# Redesigning a nanobody against ribosome-binding factor A

The target is ribosome-binding factor A from a member of the Patescibacteria group.

Target sequence: MIEDNKKREKTITLLKEIAGNFIRFEVDPKYMVTVHNVNVSDSGRKVKYGISVFPKDKEKETLTLLSKKRGEMKKYMKEKTRLGILPHITFEADKSWELEMRIDELLK

Starting nanobody: QVQLQESGGGLVQAGGSLRLSCAVSGITFRYYYFYWYRQAPGKQRELVAIINTYDVTFYADSAKGRFTISRDNTKNTVYLQMDNLKPEDTAVYYCNAHDIVRGYWGQGTQVTVSS

Predicted structure:
């Protein structure tokens, strides 16, 4: 139980770091991309990344770019992990951090 | 360990100026976005300024024209120059650093502007 929770936490941390490194090289660095959360399905077959992008008007195109580069991200993930079956990866907008920190005042 | 240490706060008369500093250690400084936030007593914390990894800056309406965020990559330090200070600028000012996945907060520095 405790060992399984530590393993899950390490996996989530690793997946978050993988996404951070991948995004750093693939997205124009003048756009501020933040990975807020990683949701892994019970089976481990699906990984969902919640992100935010500033300026906000670049969010849709950034999500589209990342979705088109899913194969490259899975290749990177294979190189950096020992996952036998690579998960299906999705990226979605996460607005909770923007509301909590009131960053939306600058998006106006 | 990552440390953000704000300094440069204090008491100043309205119309005066202060420069806040945020000394940063324990991170690869150039990969981080930097923010200044402030929180007055009884109010919600509000964003004041942002500087991205390319030194592009963004300001809240309350700060535009009076405040300037900058950074020095050789000193690993972020600055907030505050000019023409008003009593409503009285608050604790916080430095925040965030890369794509990780964020860190400083402890804050008090700015008090008397009329």
């Amino acid at each position: 139980m405790i060992e399984d929770n530590k393993k899950r936490e390490k996996t989530i941390t690793l997946l978050k770091e993988i996404a951070g490194n991948f995004i750093r090289f693939e997205v124009d660095p003048k756009y501020m991309v933040t990975v807020h959360n990683v949701n892994v399905s019970d089976s481990g077959r699906k990984v969902k990344y919640g992100i935010s992008v500033f300026p906000k008007d670049k969010e849709k195109e950034t999500l589209t770019l990342l979705s088109k580069k899913r194969g490259e991200m899975k290749k990177y993930m294979k190189e950096k992990t020992r996952l036998g079956i690579l998960p299906h990866i999705t990226f979605e907008a996460d607005k909770s951090w923007e509301l909590e920190m009131r960053i939306d005042e600058l998006l106006k | 360990q990552v440390q953000l240490q704000e300094s440069g706060g204090g008491l100043v008369q309205a119309g005066g100026s202060l420069r806040l500093s945020c000394a940063v250690s324990g991170i690869t400084f150039r990969y981080y976005y930097f923010y200044w936030y402030r929180q007055a007593p009884g109010k919600q914390r509000e964003l004041v300024a942002i500087i991205n990894t390319y030194d592009v800056t963004f300001y809240a309406d309350s700060a535009k024209g009076r405040f300037t965020i900058s950074r020095d990559n050789t000193k690993n330090t972020v600055y907030l120059q505050m000019d023409n200070l008003k009593p409503e600028d009285t608050a604790v000012y916080y430095c925040n650093a965030h890369d794509i996945v990780r964020g860190y907060w400083g402890q804050g520095t008090q700015v008090t502007v008397s009329s």

Numbering runs sequentially along each chain and follows no antibody scheme. All structures here are models, and every effect on binding is a prediction drawn from them.

The site spans helices and strands of the target. The nanobody's CDR1 and CDR2 meet a loop and strand running from target Pro29 to Val33, with CDR2 also touching target Phe54. CDR3 lies between target Val35 and a helix bearing Lys16, Glu17, Gly20 and Arg24. Framework residues cover target Met101, Ile103 and Leu106.

Each mutant is built from and compared with the incumbent, the best design so far. Replacements are always in the nanobody.

## Ile50→Tyr + Tyr54→Met

Predicted binding is weaker with this pair of CDR2 replacements. In the incumbent, Ile50 sits against target Met32, Phe54 and Leu106, while Tyr54 rests on target Pro29. The mutant cannot be placed reliably. Tyrosine may crowd the hydrophobic patch, but either replacement could be responsible.

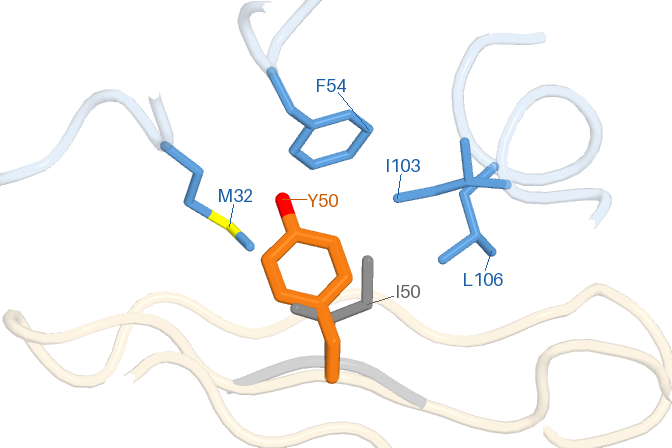
Ile50→Tyr overlaid on the incumbent's pose, with the old side chain gray, the new one orange, and target Met32, Phe54, Ile103 and Leu106 blue. In every panel, a dashed line is a polar contact in that particular model; a bond that most other predictions lack is treated as absent in the text.

## Ile50→Gly

Glycine at position 50 gives weaker predicted binding. No dependable pose emerges, but removing the side chain presumably leaves a gap against target Met32, Phe54 and Leu106.

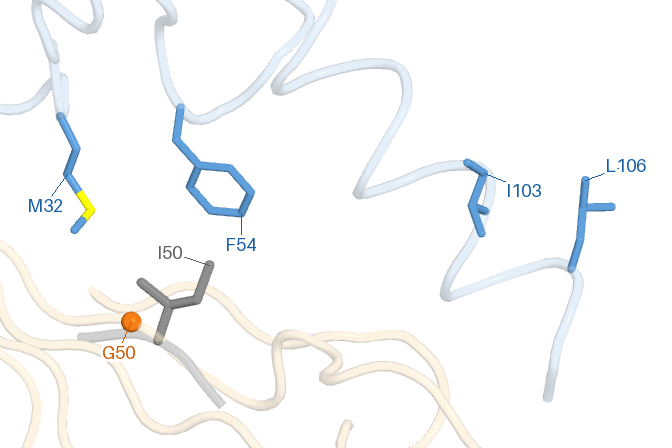
Ile50→Gly beside target Met32, Phe54, Ile103 and Leu106.

## Val101→Asp

This CDR3 replacement makes predicted binding much weaker. Valine lies against target Lys16 and Val35, whereas the mutant's placement is uncertain. A carboxylate is costly to shield from water and might also be repelled by target Glu17.

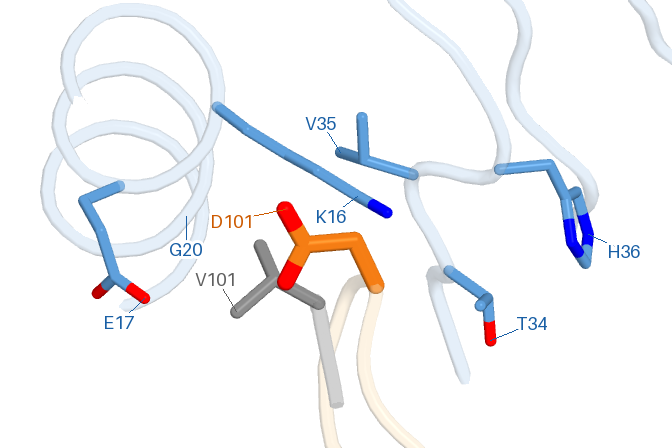
Val101→Asp overlaid on the incumbent's pose, near target Lys16, Glu17 and Val35.

## Tyr31→Ile

Predicted binding is essentially unchanged. The CDR1 tyrosine only grazes target Arg24, and isoleucine makes fuller contact to no evident benefit. The starting design remains the incumbent.

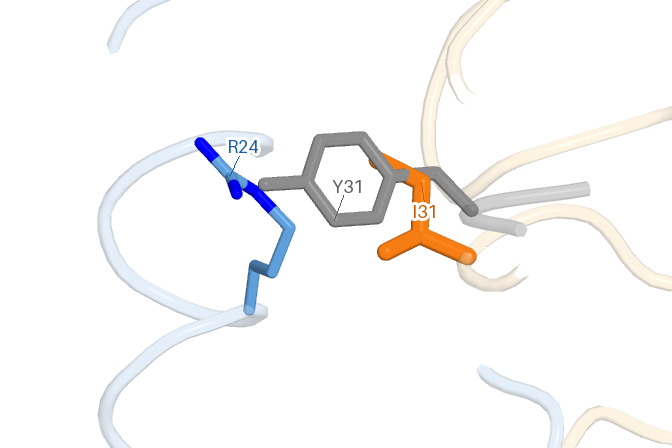
Tyr31→Ile next to target Arg24.

## Thr53→Phe + Tyr59→Ile

Together, these CDR2 replacements weaken predicted binding. Thr53 hydrogen-bonds to the backbone of target Pro29, and Tyr59 just brushes target Leu106. Phenylalanine adds bulk and lacks a hydroxyl, but the mutant has no trustworthy pose, and the two effects cannot be separated.

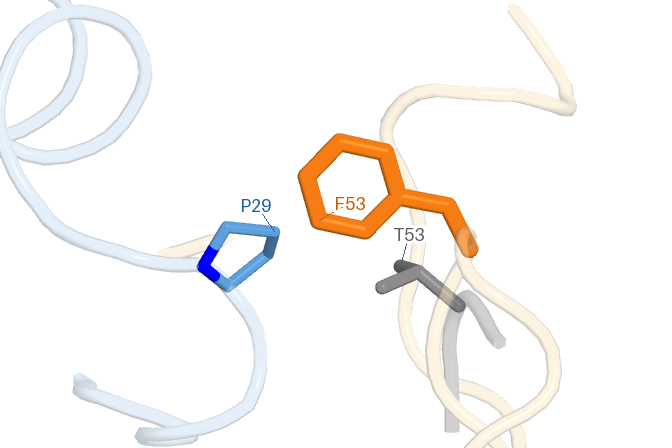
Thr53→Phe next to target Pro29.

## Ile100→Thr

Predicted binding is stronger, and this mutant becomes the incumbent. Isoleucine in CDR3 contacts target Gly20, Ile23, Arg24 and Val33. Threonine touches less of the target but adds a hydrogen bond to the Gly20 backbone, while keeping the main-chain bond with target Val35. Glycine leaves the helix backbone accessible, so a small hydroxyl-bearing residue plausibly suits this spot better than a larger hydrocarbon.

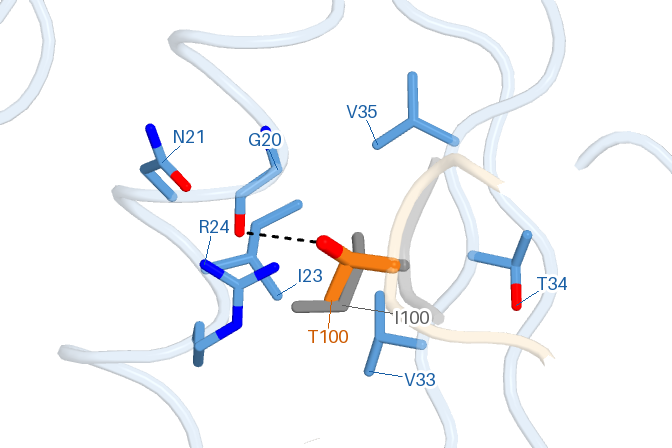
Ile100→Thr among target Gly20, Ile23, Arg24, Val33 and Val35.

## Tyr31→Asn

Asparagine leaves predicted binding about the same. In the new incumbent, nanobody Tyr31 leans on target Arg24. Asparagine hardly reaches it, and the salt bridge from nanobody Asp99 to Arg24 also disappears. Neither contact seems decisive.

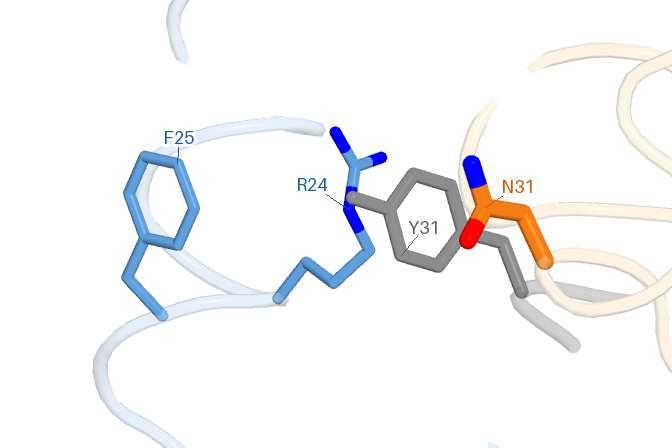
Tyr31→Asn near target Arg24 and Phe25.

## Tyr35→Phe

Removing this CDR1 hydroxyl yields stronger predicted binding. Tyrosine contacts target Met32, whereas phenylalanine also reaches target Trp97 and Ile103. Nanobody His98 gains contact with target Thr34 and a hydrogen bond to Trp97. A wholly nonpolar ring probably settles more easily among these hydrophobic side chains. The incumbent now carries Phe35 and Thr100.

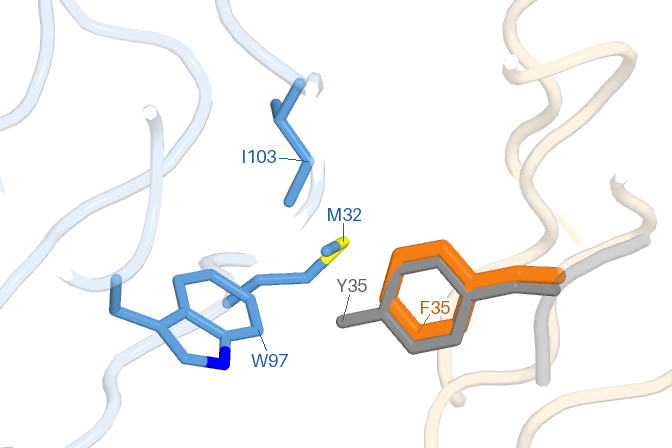
Tyr35→Phe among target Met32, Trp97 and Ile103.

## His98→Tyr + Thr100→Ile

Predicted binding is far weaker for this CDR3 double mutant. Tyrosine preserves histidine's contacts with target Thr34 and Trp97, including the hydrogen bond. Isoleucine covers more of the target but gives up the bond to the Gly20 backbone. That loss probably contributes, given the earlier result at position 100, though this mutant cannot apportion the damage.

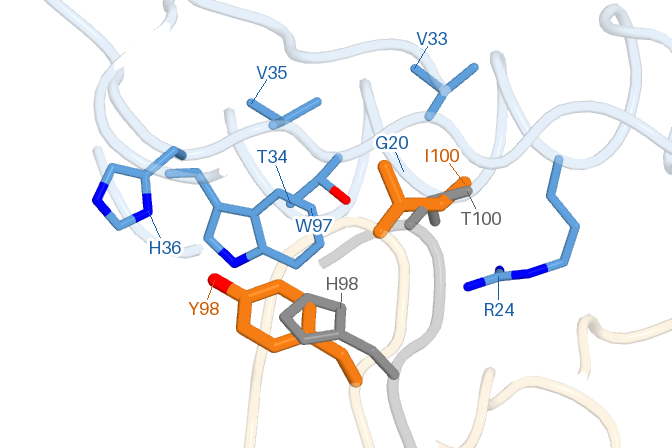
His98→Tyr + Thr100→Ile with target Gly20, Arg24, Thr34, Val35 and Trp97.

## Phe58→Thr

Little changes in predicted binding. The CDR2 phenylalanine lies on target Phe54 and Pro55, while threonine touches Phe54 and Leu106. Nanobody Phe35 also loses target Ile103. An aromatic ring appears dispensable at position 58, although the incumbent keeps it.

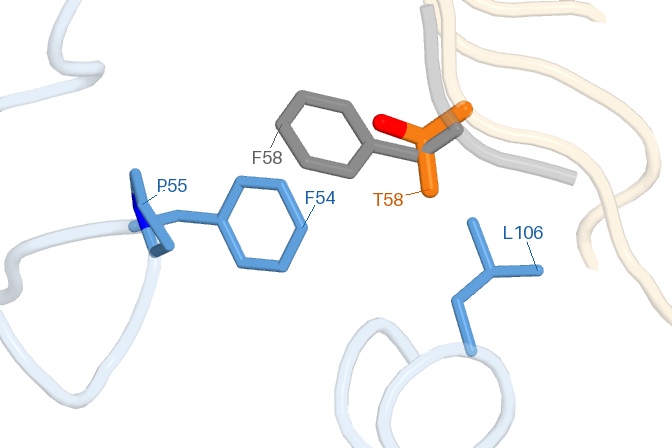
Phe58→Thr beside target Phe54, Pro55 and Leu106.

## Ile50→Leu + Val101→Gln

The combination gives weaker predicted binding. Leucine meets the same target residues as isoleucine. Glutamine retains valine's contact with target Lys16, reaches Glu17, and adds hydrogen bonds involving Lys16 and Asn21. Meanwhile, nanobody Phe35 loses target Trp97. That loss may outweigh the new bonds, but it cannot be assigned to either replacement.

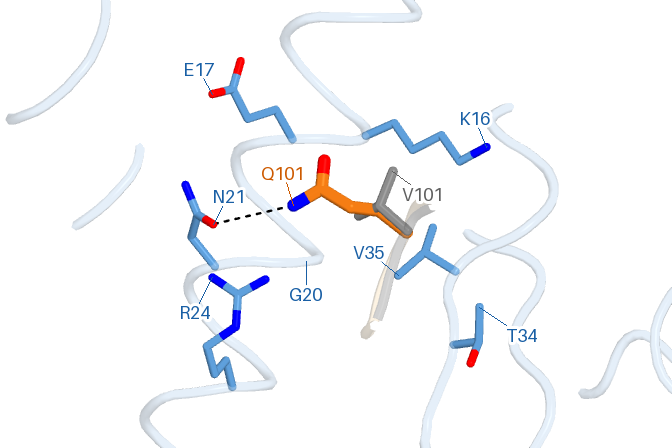
Val101→Gln near target Lys16, Glu17 and Asn21.

## His98→Tyr

On its own, tyrosine makes predicted binding weaker. Contacts with target Thr34 and Trp97 persist, and the backbone of nanobody Asp99 even gains a hydrogen bond to Thr34, so the contacts do not explain the decline. The larger drop in the earlier double mutant suggests that Thr100→Ile adds a penalty of its own.

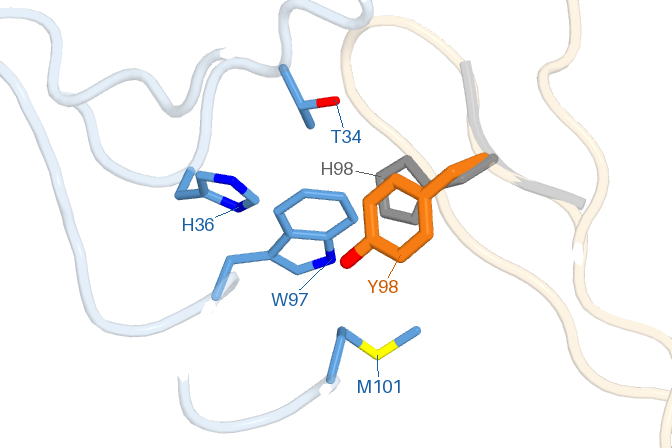
His98→Tyr with target Thr34, His36, Trp97 and Met101.

## Phe35→Gln

Predicted binding weakens. Phenylalanine contacts target Met32, Trp97 and Ile103, whereas glutamine finds no lasting partner. Nanobody Tyr37 loses its hold on target Met101, and nanobody Tyr33 trades a hydrogen bond to the target's Val33 backbone for one to Thr34. A polar amide seems a poor substitute for the ring that ties this hydrophobic region together.

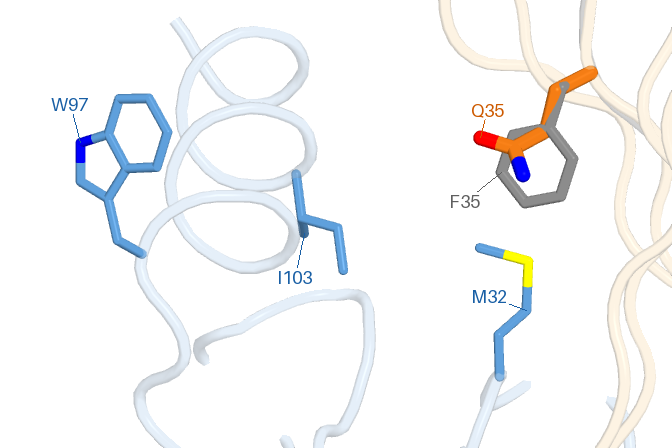
Phe35→Gln among target Met32, Trp97 and Ile103.

## Phe58→Asp

With aspartate here, predicted binding is weaker. Contact with target Phe54 survives, but Pro55 is lost. Threonine also loses Pro55 and is tolerated, so the likelier causes are a charge beside a nonpolar surface or the absence of threonine's contact with target Leu106.

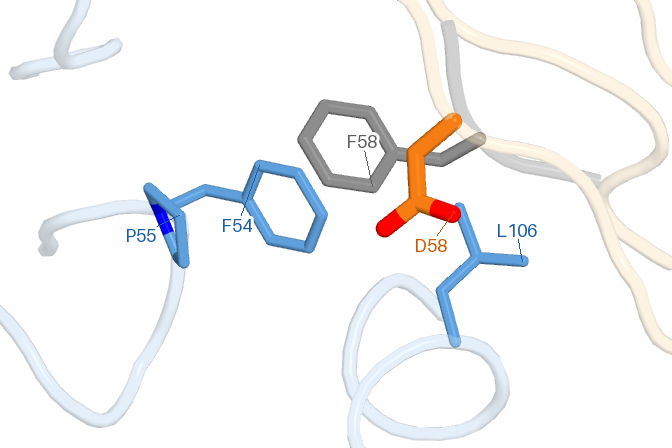
Phe58→Asp beside target Phe54, Pro55 and Leu106.

## Arg102→His

This CDR3 replacement has no appreciable effect on predicted binding. Arginine's salt bridge to target Glu17 gives way to a hydrogen bond with the same residue. A polar partner apparently suffices without a full positive charge. The incumbent retains arginine.

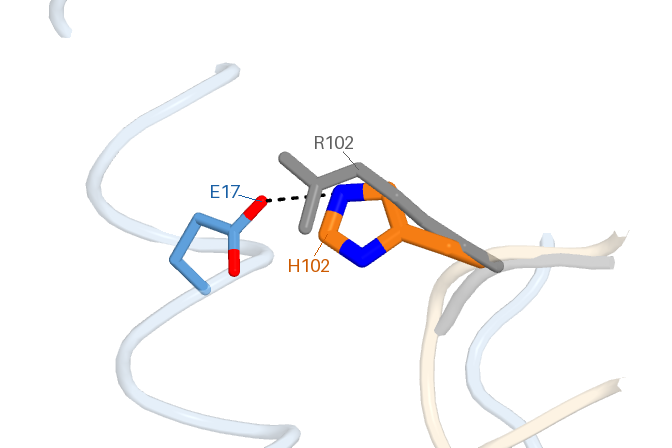
Arg102→His next to target Glu17.

## Val101→Arg

The result is weaker predicted binding. Arginine keeps valine's contact with target Lys16 and forms a salt bridge with Glu17, but it also approaches the positive charge of target Arg24. Since aspartate fares badly too, this mixed-charge surface may be best met by a compact, neutral side chain.

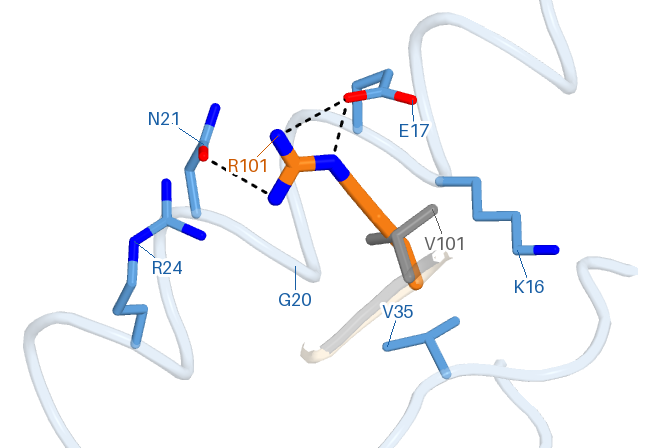
Val101→Arg near target Lys16, Glu17 and Arg24.

## Thr53→Ser

Predicted binding holds roughly level. Serine loses threonine's hydrogen bond to the backbone of target Pro29 and makes only glancing contact, which suggests that the bond contributes little. Threonine stays in the incumbent.

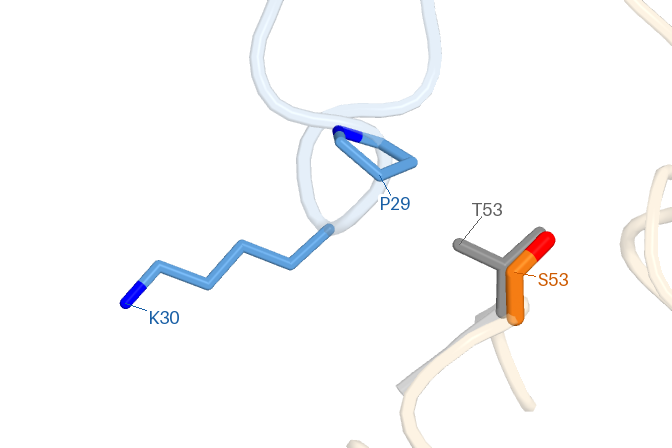
Thr53→Ser beside target Pro29 and Lys30.

## His98→Phe

Phenylalanine makes predicted binding much weaker, and the mutant has no convincing pose. Its ring cannot reproduce histidine's hydrogen bond to target Trp97. Tyrosine keeps that bond and suffers less, so both polarity and ring size may matter.

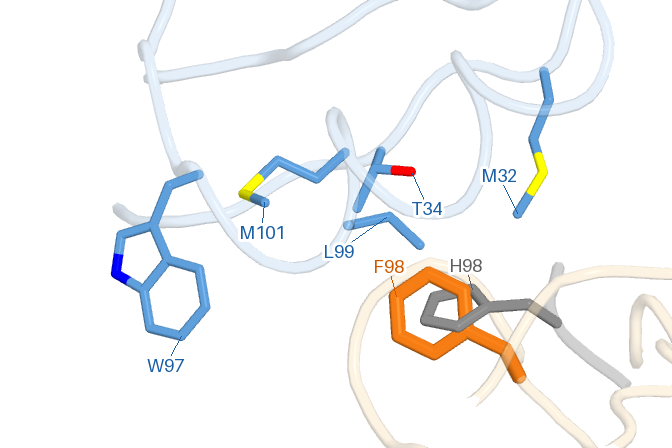
His98→Phe with target Met32, Thr34, Trp97 and Met101.

## Tyr33→Trp + Tyr54→Glu

Predicted binding is stronger, making this mutant the incumbent. In CDR1, Tyr33 touches target Met32 and hydrogen-bonds to the backbone of target Tyr31 and Val33. Tryptophan gives up those bonds but spreads across target Met32, Val33, Thr34 and Trp97. In CDR2, glutamate keeps tyrosine's contacts with target Pro29 and Lys30.

Elsewhere, the backbone of nanobody Thr100 gains a hydrogen bond to target Thr34, while Phe35 loses target Met32 and His98 loses target Thr34. The broad indole ring may take over that packing, and glutamate may complement the charge of Lys30, although no salt bridge appears. Neither replacement is tested alone, so the credit belongs to the pair.

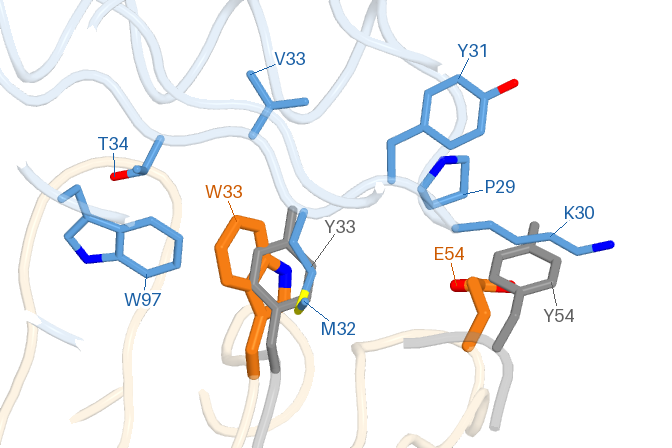
Tyr33→Trp + Tyr54→Glu with target Pro29, Lys30, Met32, Val33, Thr34 and Trp97.

## The resulting design

The best design carries Tyr33→Trp + Tyr35→Phe + Tyr54→Glu + Ile100→Thr. Its predicted binding is much stronger than that of the starting nanobody, and the modeled interface is of moderate confidence.

Final nanobody: QVQLQESGGGLVQAGGSLRLSCAVSGITFRYYWFFWYRQAPGKQRELVAIINTEDVTFYADSAKGRFTISRDNTKNTVYLQMDNLKPEDTAVYYCNAHDTVRGYWGQGTQVTVSS

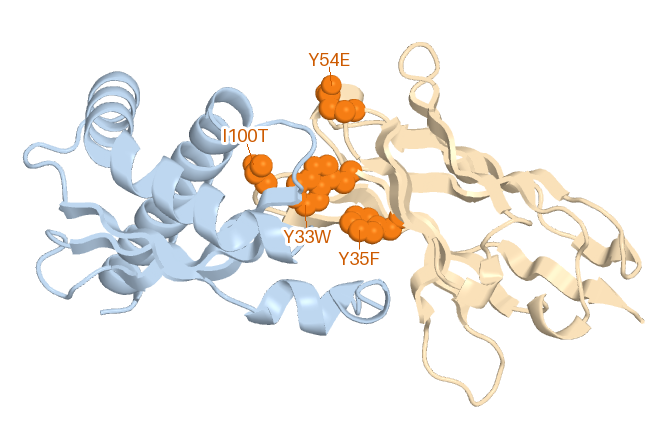
The final complex, with the target pale blue, the nanobody pale orange, and side chains that differ from the start as orange spheres.

## What this target wants from a binder

The predictions favor hydrophobic cover for target Met32, Trp97, Ile103 and Leu106. In the nanobody, this means phenylalanine at 35 and isoleucine at 50, with tryptophan at 33 supported only in combination with glutamate at 54. Framework Tyr37, Leu47 and Trp105 extend the cover around target Met101, Ile103 and Leu106, though their importance is untested.

In CDR3, the models prefer compact residues: histidine at 98 to hydrogen-bond with target Trp97, threonine at 100 to reach the backbone of target Gly20, and valine at 101 against target Lys16. Positions 31, 53, 58 and 102 each tolerate at least one alternative.

The predictions argue against glutamine at 35, glycine at 50, aspartate at 58, tyrosine or phenylalanine at 98, isoleucine at 100, and aspartate or arginine at 101. An added hydrogen bond or salt bridge appears to help only when the side chain also suits its surroundings.